# Shaping a minibinder against a Salinimicrobium protein

The target is a carboxymuconolactone decarboxylase family protein from Salinimicrobium, or possibly one domain of it. Its site is mostly helical and mixes hydrophobic, polar and charged side chains.

Target sequence: MEEKIQHSKFTLCAIKGIQELDNCLDHCTIERSLLELIKLRASQIYDCEQCREMHTREARTTGYTLQRLFALKNWRESDEFNDREKAALAWTEAITSSSRQAAVDILHDDIRKIFDEQELVAITMAVTTVDSWSRLSLTVRSFEDLADVGE

Starting minibinder, 90 residues: MKLLKRLEKKLEKIKKDLSADNVTDAAEEVADVKYDDDDDDEPFKDNEFFNEFVDFIEQFVISGADPEDFMEEAYEKLTRFYKKIKKEYQ

Predicted structure:
């Protein structure tokens, strides 16, 4: 049964492009634990099981406690996150909203008190990376096979 | 063995107060082994029961369910893990 999309040269090129975007985040000034928090929250928002699994493992590797991970879905009501983390989570939800322009307009000035432009671009790109993987996983039915390509 | 001592202490705390927080603290003692670099913990990383428990906790976290919904099952698995590891590694 030929249900899988055969991985064309372009498909592999697209995957590599997303990987390079993700690798670029290793060079930004935002702490890695914050980027993983953002990626995990984005994976919950996009409802991408493979993304949630991958980013849960990454968050654990960077030192997230189980208490913090359990609280993430309800971060506004939790004491597990500081003001900087809550600001990043609020921005994450704003730029993933169906009414994102209005949500961003409400938050922008307050967020810029906490994050400079370069930091905010990094947060936005972390979300964009998860978005890209999430959408690609809907298209490429053997997404786990892509992880096994040996990168 | 350091893991067994720490887990035993956390399990005694759960016996006195079965709560999601206490069960989560005990579960974290075991799950952290997957990600630490302590040589004393290396044999656990190949153990089938250890890997099953870590997988259970990770899938539970991934699902987004509240800890209160699964704390009794997690406590049962912690108790089984402790007993098996104590038998195997003492």
């Amino acid at each position: 049964m030929e249900e899988k999309i055969q991985h064309s040269k372009f498909t592999l090129c697209a995957i590599k492009g997303i990987q390079e975007l993700d690798n670029c985040l290793d060079h930004c000034t935002i702490e890695r634990s914050l980027l993983e928090l953002i990626k995990l929250r984005a994976s919950q928002i996009y409802d991408c099981e493979q993304c949630r699994e991958m980013h849960t493992r990454e968050a654990r590797t960077t030192g997230y406690t189980l208490q913090r991970l359990f609280a993430l879905k309800n971060w506004r009501e939790s004491d597990e996150f500081n003001d900087r983390e809550k600001a990043a989570l609020a921005w994450t939800e704003a730029i993933t909203s169906s009414s994102r322009q209005a949500a961003v307009d409400i938050l922008h000035d307050d967020i810029r008190k906490i994050f400079d432009e370069q930091e905010l671009v990094a947060i936005t790109m972390a979300v964009t990376t998860v978005d890209s993987w999430s959408r690609l996983s809907l298209t490429v039915r053997s997404f786990e096979d892509l992880a096994d390509v040996g990168e | 063995m350091k893991l067994l001592k720490r887990l035993e202490k956390k399990l005694e705390k759960i016996k006195k107060d079965l709560s999601a927080d206490n069960v989560t603290d005990a579960a974290e003692e075991v799950a952290d082994v997957k990600y630490d670099d302590d040589d004393d913990d290396e044999p656990f990383k190949d153990n089938e029961f250890f890997n099953e428990f870590v997988d259970f906790i990770e899938q539970f976290v991934i699902s987004g369910a509240d800890p209160e919904d699964f704390m009794e099952e997690a406590y049962e698995k912690l108790t089984r893990f402790y007993k098996k590891i104590k038998k195997e590694y003492q």

All structures and binding outcomes here come from computation rather than measurement. Each variant is made from, and compared with, the best design so far, called the template. Replacements are always in the binder.

## Helices 2 and 3

The first variant has D to L at position 32 and I to L at position 62. D32 forms a salt bridge with target R60, while I62 rests against target R52, E53 and T56, with a backbone hydrogen bond to R52. The model suggests that the pair leaves affinity far lower than before. No reliable pose emerges, so the lost charge pair is only a possible cause.

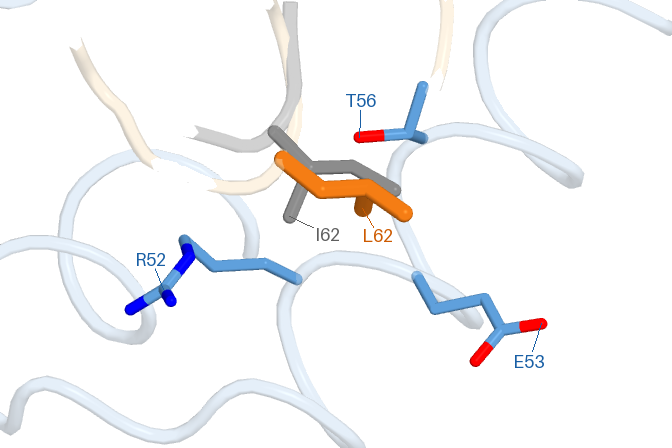
I to L at position 62 is shown with target R52, E53 and T56, the old side chain gray, the new one orange and the target blue. Each close-up shows one of several predicted models, with close polar atoms joined by dashes; a bond that most other predictions lack is treated as absent in the text.

Next come D to M at position 21 and A to I at position 27, where the old residues only graze target Q67 and L66, respectively. In the computational screen, these replacements are predicted to weaken binding. The binder cannot be placed with confidence, so contacts offer no explanation.

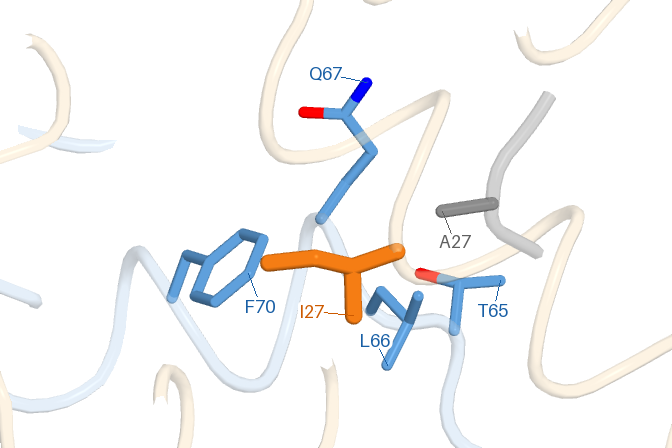
A to I at position 27 is overlaid on the template's pose, near target T65, L66, Q67 and F70.

## Helix 2, helix 3 and the following loop

Consider E to D at position 28 with G to E at position 64. E28 pairs with target R60 and lies against T65 and L66, while the loop residue G64 just brushes target K73. Predicted binding shows a gain, and this variant becomes the template.

D28 keeps those contacts and adds hydrogen bonds to the target backbone at L66 and Q67. E64 meets target Q44 and R52 and forms a salt bridge with K73. Elsewhere, binder E58 now pairs with target R60, and binder K34 no longer sits near the like-charged target R57. Better charge matching probably helps, though this comparison cannot divide the credit.

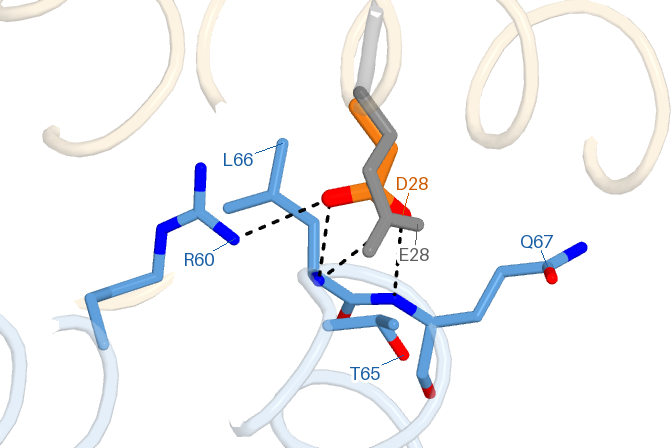
E to D at position 28 is shown with target R60, T65, L66 and Q67.

F to Y at position 56 alters a helix 3 residue with no lasting target contact. The computed verdict is an improved binder, which becomes the template. Y56 makes no lasting contact either, but binder E64 gains a salt bridge with target R52. The added hydroxyl may act indirectly, by adjusting how the helix and loop sit.

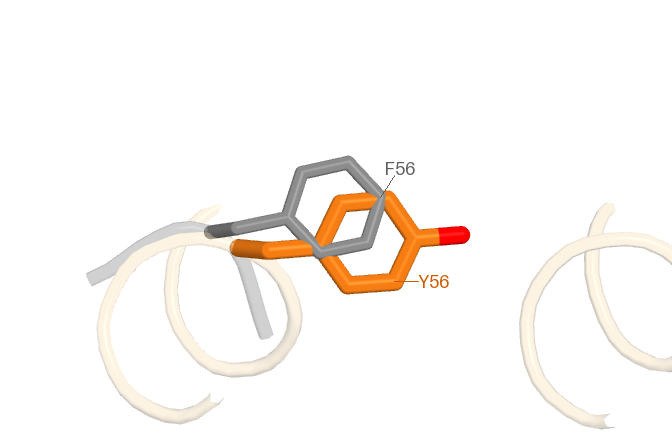
F to Y at position 56 is shown, with no target residue near enough to draw.

Now take V to M at position 61 and E to K at position 64. V61 nestles against target T56, L69 and F70. E64 touches target Q44, pairs with R52 and has a backbone hydrogen bond to K73. Modelled affinity ends up far lower, with no dependable pose. Lysine may be repelled by target R52 and K73, and methionine may be too long for valine's space.

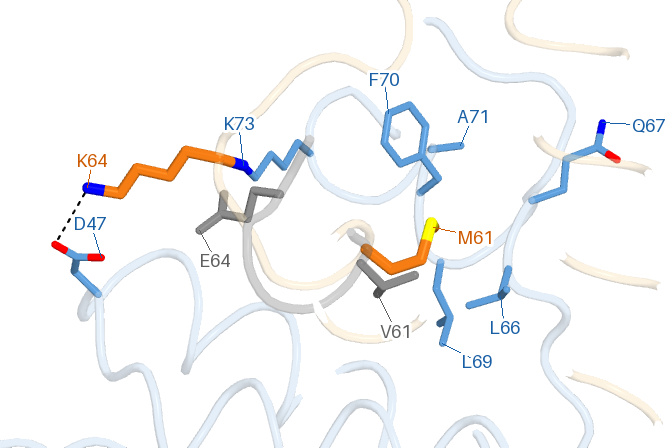
V to M at position 61 and E to K at position 64 appear with target residues including L69, F70 and K73.

## Around target R60

The next variant has Y to T at position 35 and E to Y at position 58. Y35 lies against target R60 and T61, and E58 pairs with R60. The screen predicts much weaker binding. The pose is unresolved, but stripping both a ring and a negative charge from around one arginine is a plausible cause.

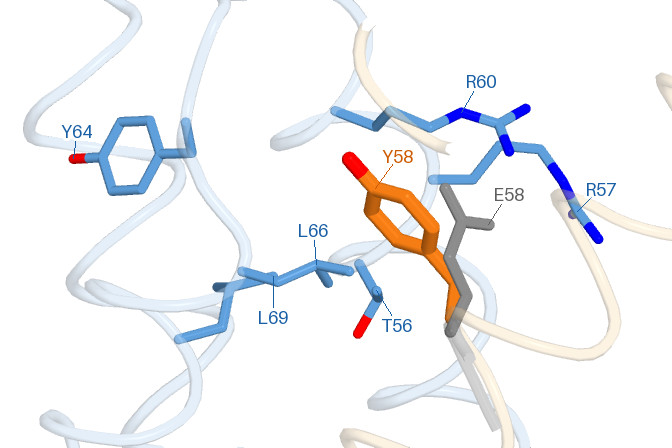
E to Y at position 58 is shown with target residues including T56, R57 and R60.

D to E at position 25 and D to E at position 28 lengthen both acids. D25 has no stable contact in the template, whereas D28 engages target R60, T65 and the backbone of L66 and Q67. The computed result is a large loss relative to the template. E25 merely grazes Q67. E28 still touches T65 and L66 but lacks the hydrogen bonds, and both it and binder E58 lose their bridges to R60. Charge alone appears insufficient.

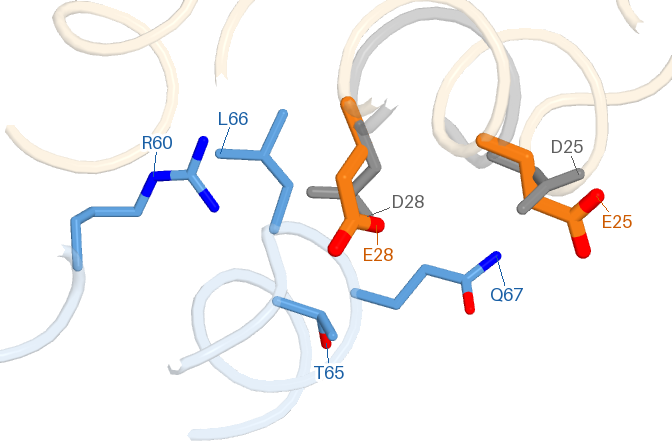
D to E at positions 25 and 28 is shown with target R60, T65, L66 and Q67.

Another variant combines Y to N at position 35, beside target R60 and T61, with I to L at position 62, beside target R52, E53 and T56. The predicted verdict is a severely impaired binder, without a trustworthy pose. Both variants containing L62 fare badly, which hints that isoleucine's branching matters, but neither isolates it.

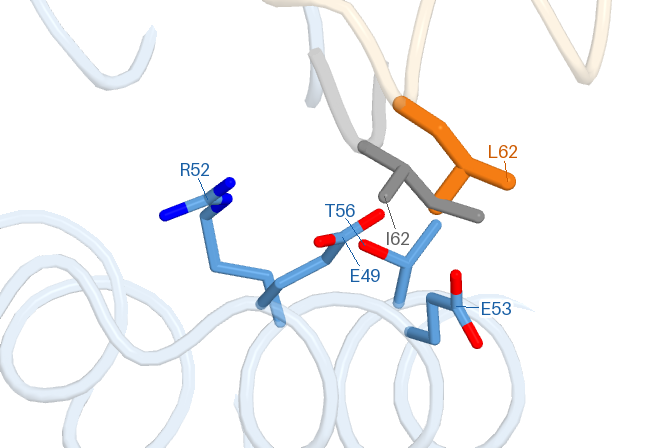
I to L at position 62 is shown with target E49, R52, E53 and T56.

## Along target T65 to K73

D to W at position 66 replaces a binder loop residue that forms a salt bridge with target K73. The model puts affinity far below the template's. It settles on no clear pose; the missing charge, the bulky ring or both could be responsible.

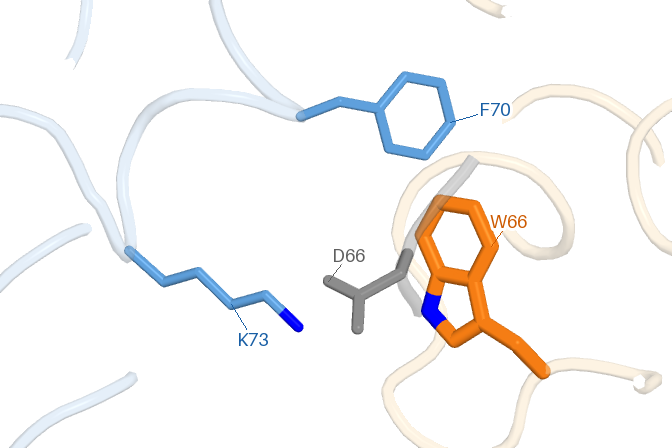
D to W at position 66 is overlaid on the template's pose, beside target F70 and K73.

D to E at position 28 now appears alone, changing the residue that holds target R60, T65 and the backbone of L66 and Q67. It is predicted to weaken binding greatly. E28 keeps T65 and the hydrogen bond to L66, but loses R60 and Q67. Binder D21 gains a backbone hydrogen bond to target Q67, while binder I62 stops packing against target R52. Side-chain length is isolated here: the shorter aspartate seems to suit reaching the arginine and the backbone at once.

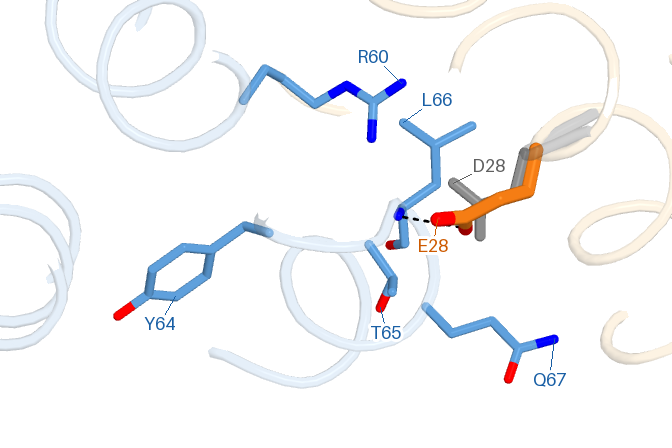
D to E at position 28 is shown with target R60, Y64, T65, L66 and Q67.

In helix 3, E to R at position 58 accompanies F to P at position 60. E58 pairs with target R60, and F60 leans on target F70. Predicted binding shows a large loss, and the placement is uncertain. Arginine probably repels R60, while proline, lacking a backbone amide hydrogen, may disrupt the helix.

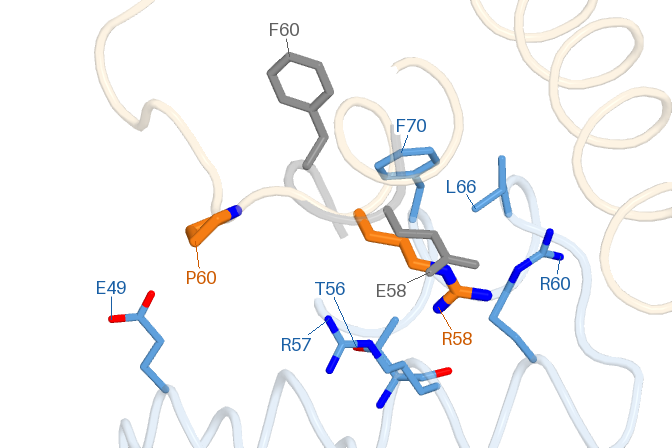
E to R at position 58 and F to P at position 60 are overlaid on the template's pose, near target residues including R57, R60 and F70.

Next are T to V at position 24 and F to L at position 60. T24 sits against target L66, Q67 and F70, and F60 also touches that phenylalanine. The computed verdict is an improved binder, and both replacements enter the template. V24 and L60 keep the same partners, and binder I57 now reaches target F70 too. Valine trades threonine's hydroxyl for a methyl, and leucine is smaller than phenylalanine, so together they may fit this hydrophobic patch more snugly.

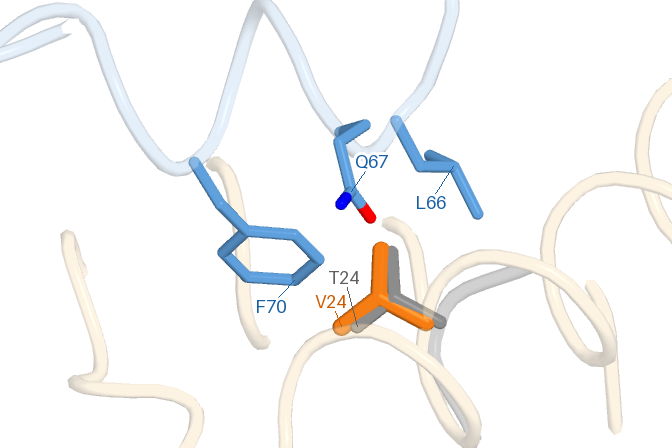
T to V at position 24 is shown with target L66, Q67 and F70.

## Loop position 64 and helix 2

Y to F at position 35 comes with E to F at position 64. Y35 contacts target R60 and T61, and E64 contacts target Q44, R52 and K73. The model suggests that affinity is left far lower. F35 keeps R60 but loses T61, F64 keeps its neighbours without the R52 salt bridge, and binder E58 loses its bridge to R60. Packing apparently cannot make up for the missing polar groups.

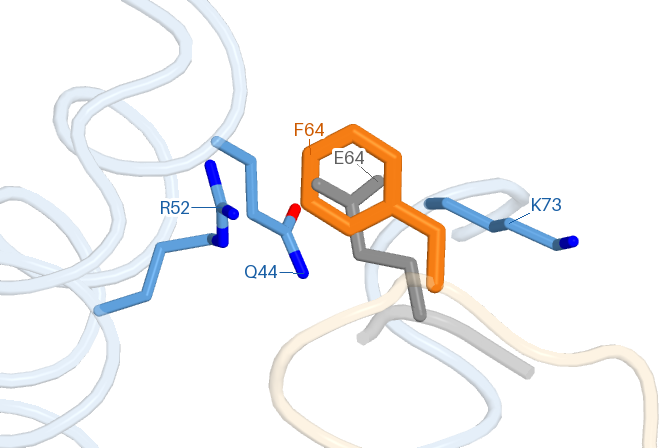
E to F at position 64 is shown with target Q44, R52 and K73.

D to V at position 28 and E to Q at position 64 replace the acids paired with target R60 and R52, respectively. The screen predicts much weaker binding. Both bridges disappear, along with these positions' backbone hydrogen bonds. V28 lies against target L66, Q67 and F70, and Q64 against Q44 and R52. Binder D32 picks up target T65 and the L66 backbone, but binder V24 loses L66 and Q67, and binder V61 loses T56. The acids may therefore help to align the whole interface.

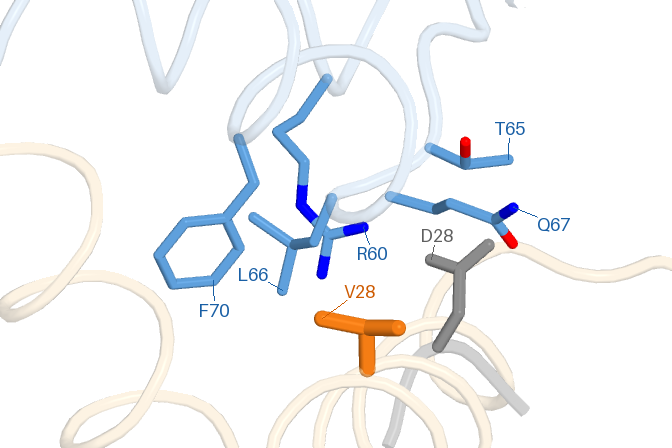
D to V at position 28 is shown with target R60, T65, L66, Q67 and F70.

V to K at position 24 is paired with E to L at position 64. V24 covers target L66, Q67 and F70, while E64 engages target Q44, R52 and K73. The modelled result is a large loss relative to the template. K24 loses L66, binder I57 loses target F70, and L64 retains its neighbours but not the salt bridge. Charge added at a hydrophobic patch and charge removed beside R52 may both contribute.

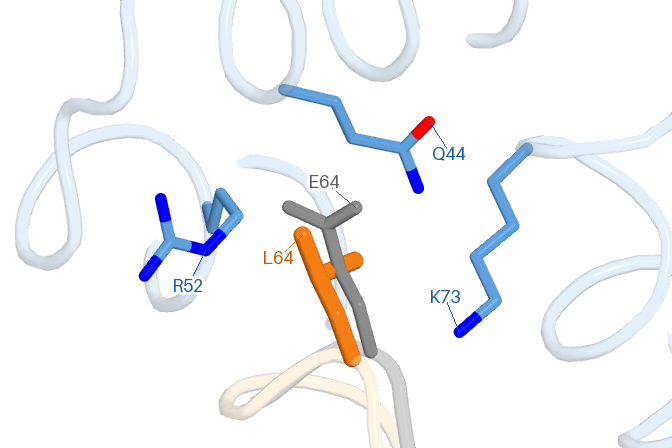
E to L at position 64 is shown with target Q44, R52 and K73.

## The whole interface

The best design carries V24, D28, Y56, L60 and E64. It is predicted to bind far better than the starting design, with a confidently modelled interface.

Final sequence: MKLLKRLEKKLEKIKKDLSADNVVDAADEVADVKYDDDDDDEPFKDNEFFNEFVDYIEQLVISEADPEDFMEEAYEKLTRFYKKIKKEYQ

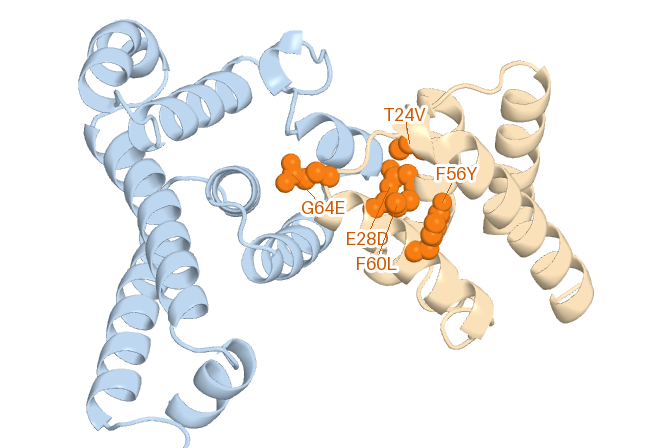
The final complex has the target in pale blue, the binder in pale orange and the side chains that differ from the start as orange spheres.

The predictions favor a hydrophobic centre flanked by acids. Binder V24, I57, L60 and V61 supply aliphatic side chains to the patch formed by target L66, L69 and F70, supported by the binder's own P67 and F70. Binder D28, D32 and E58 pair with target R60, with binder Y35 alongside, and binder I62 and E64 hold target R52.

Single replacements give the clearest predicted preferences: aspartate over glutamate at position 28, tyrosine over phenylalanine at 56, and aspartate over tryptophan at 66. Less certainly, the paired replacements argue against removing the acids at 32, 58 and 64, replacing Y35, V61 or I62, putting a charge at 24, or introducing proline into helix 3.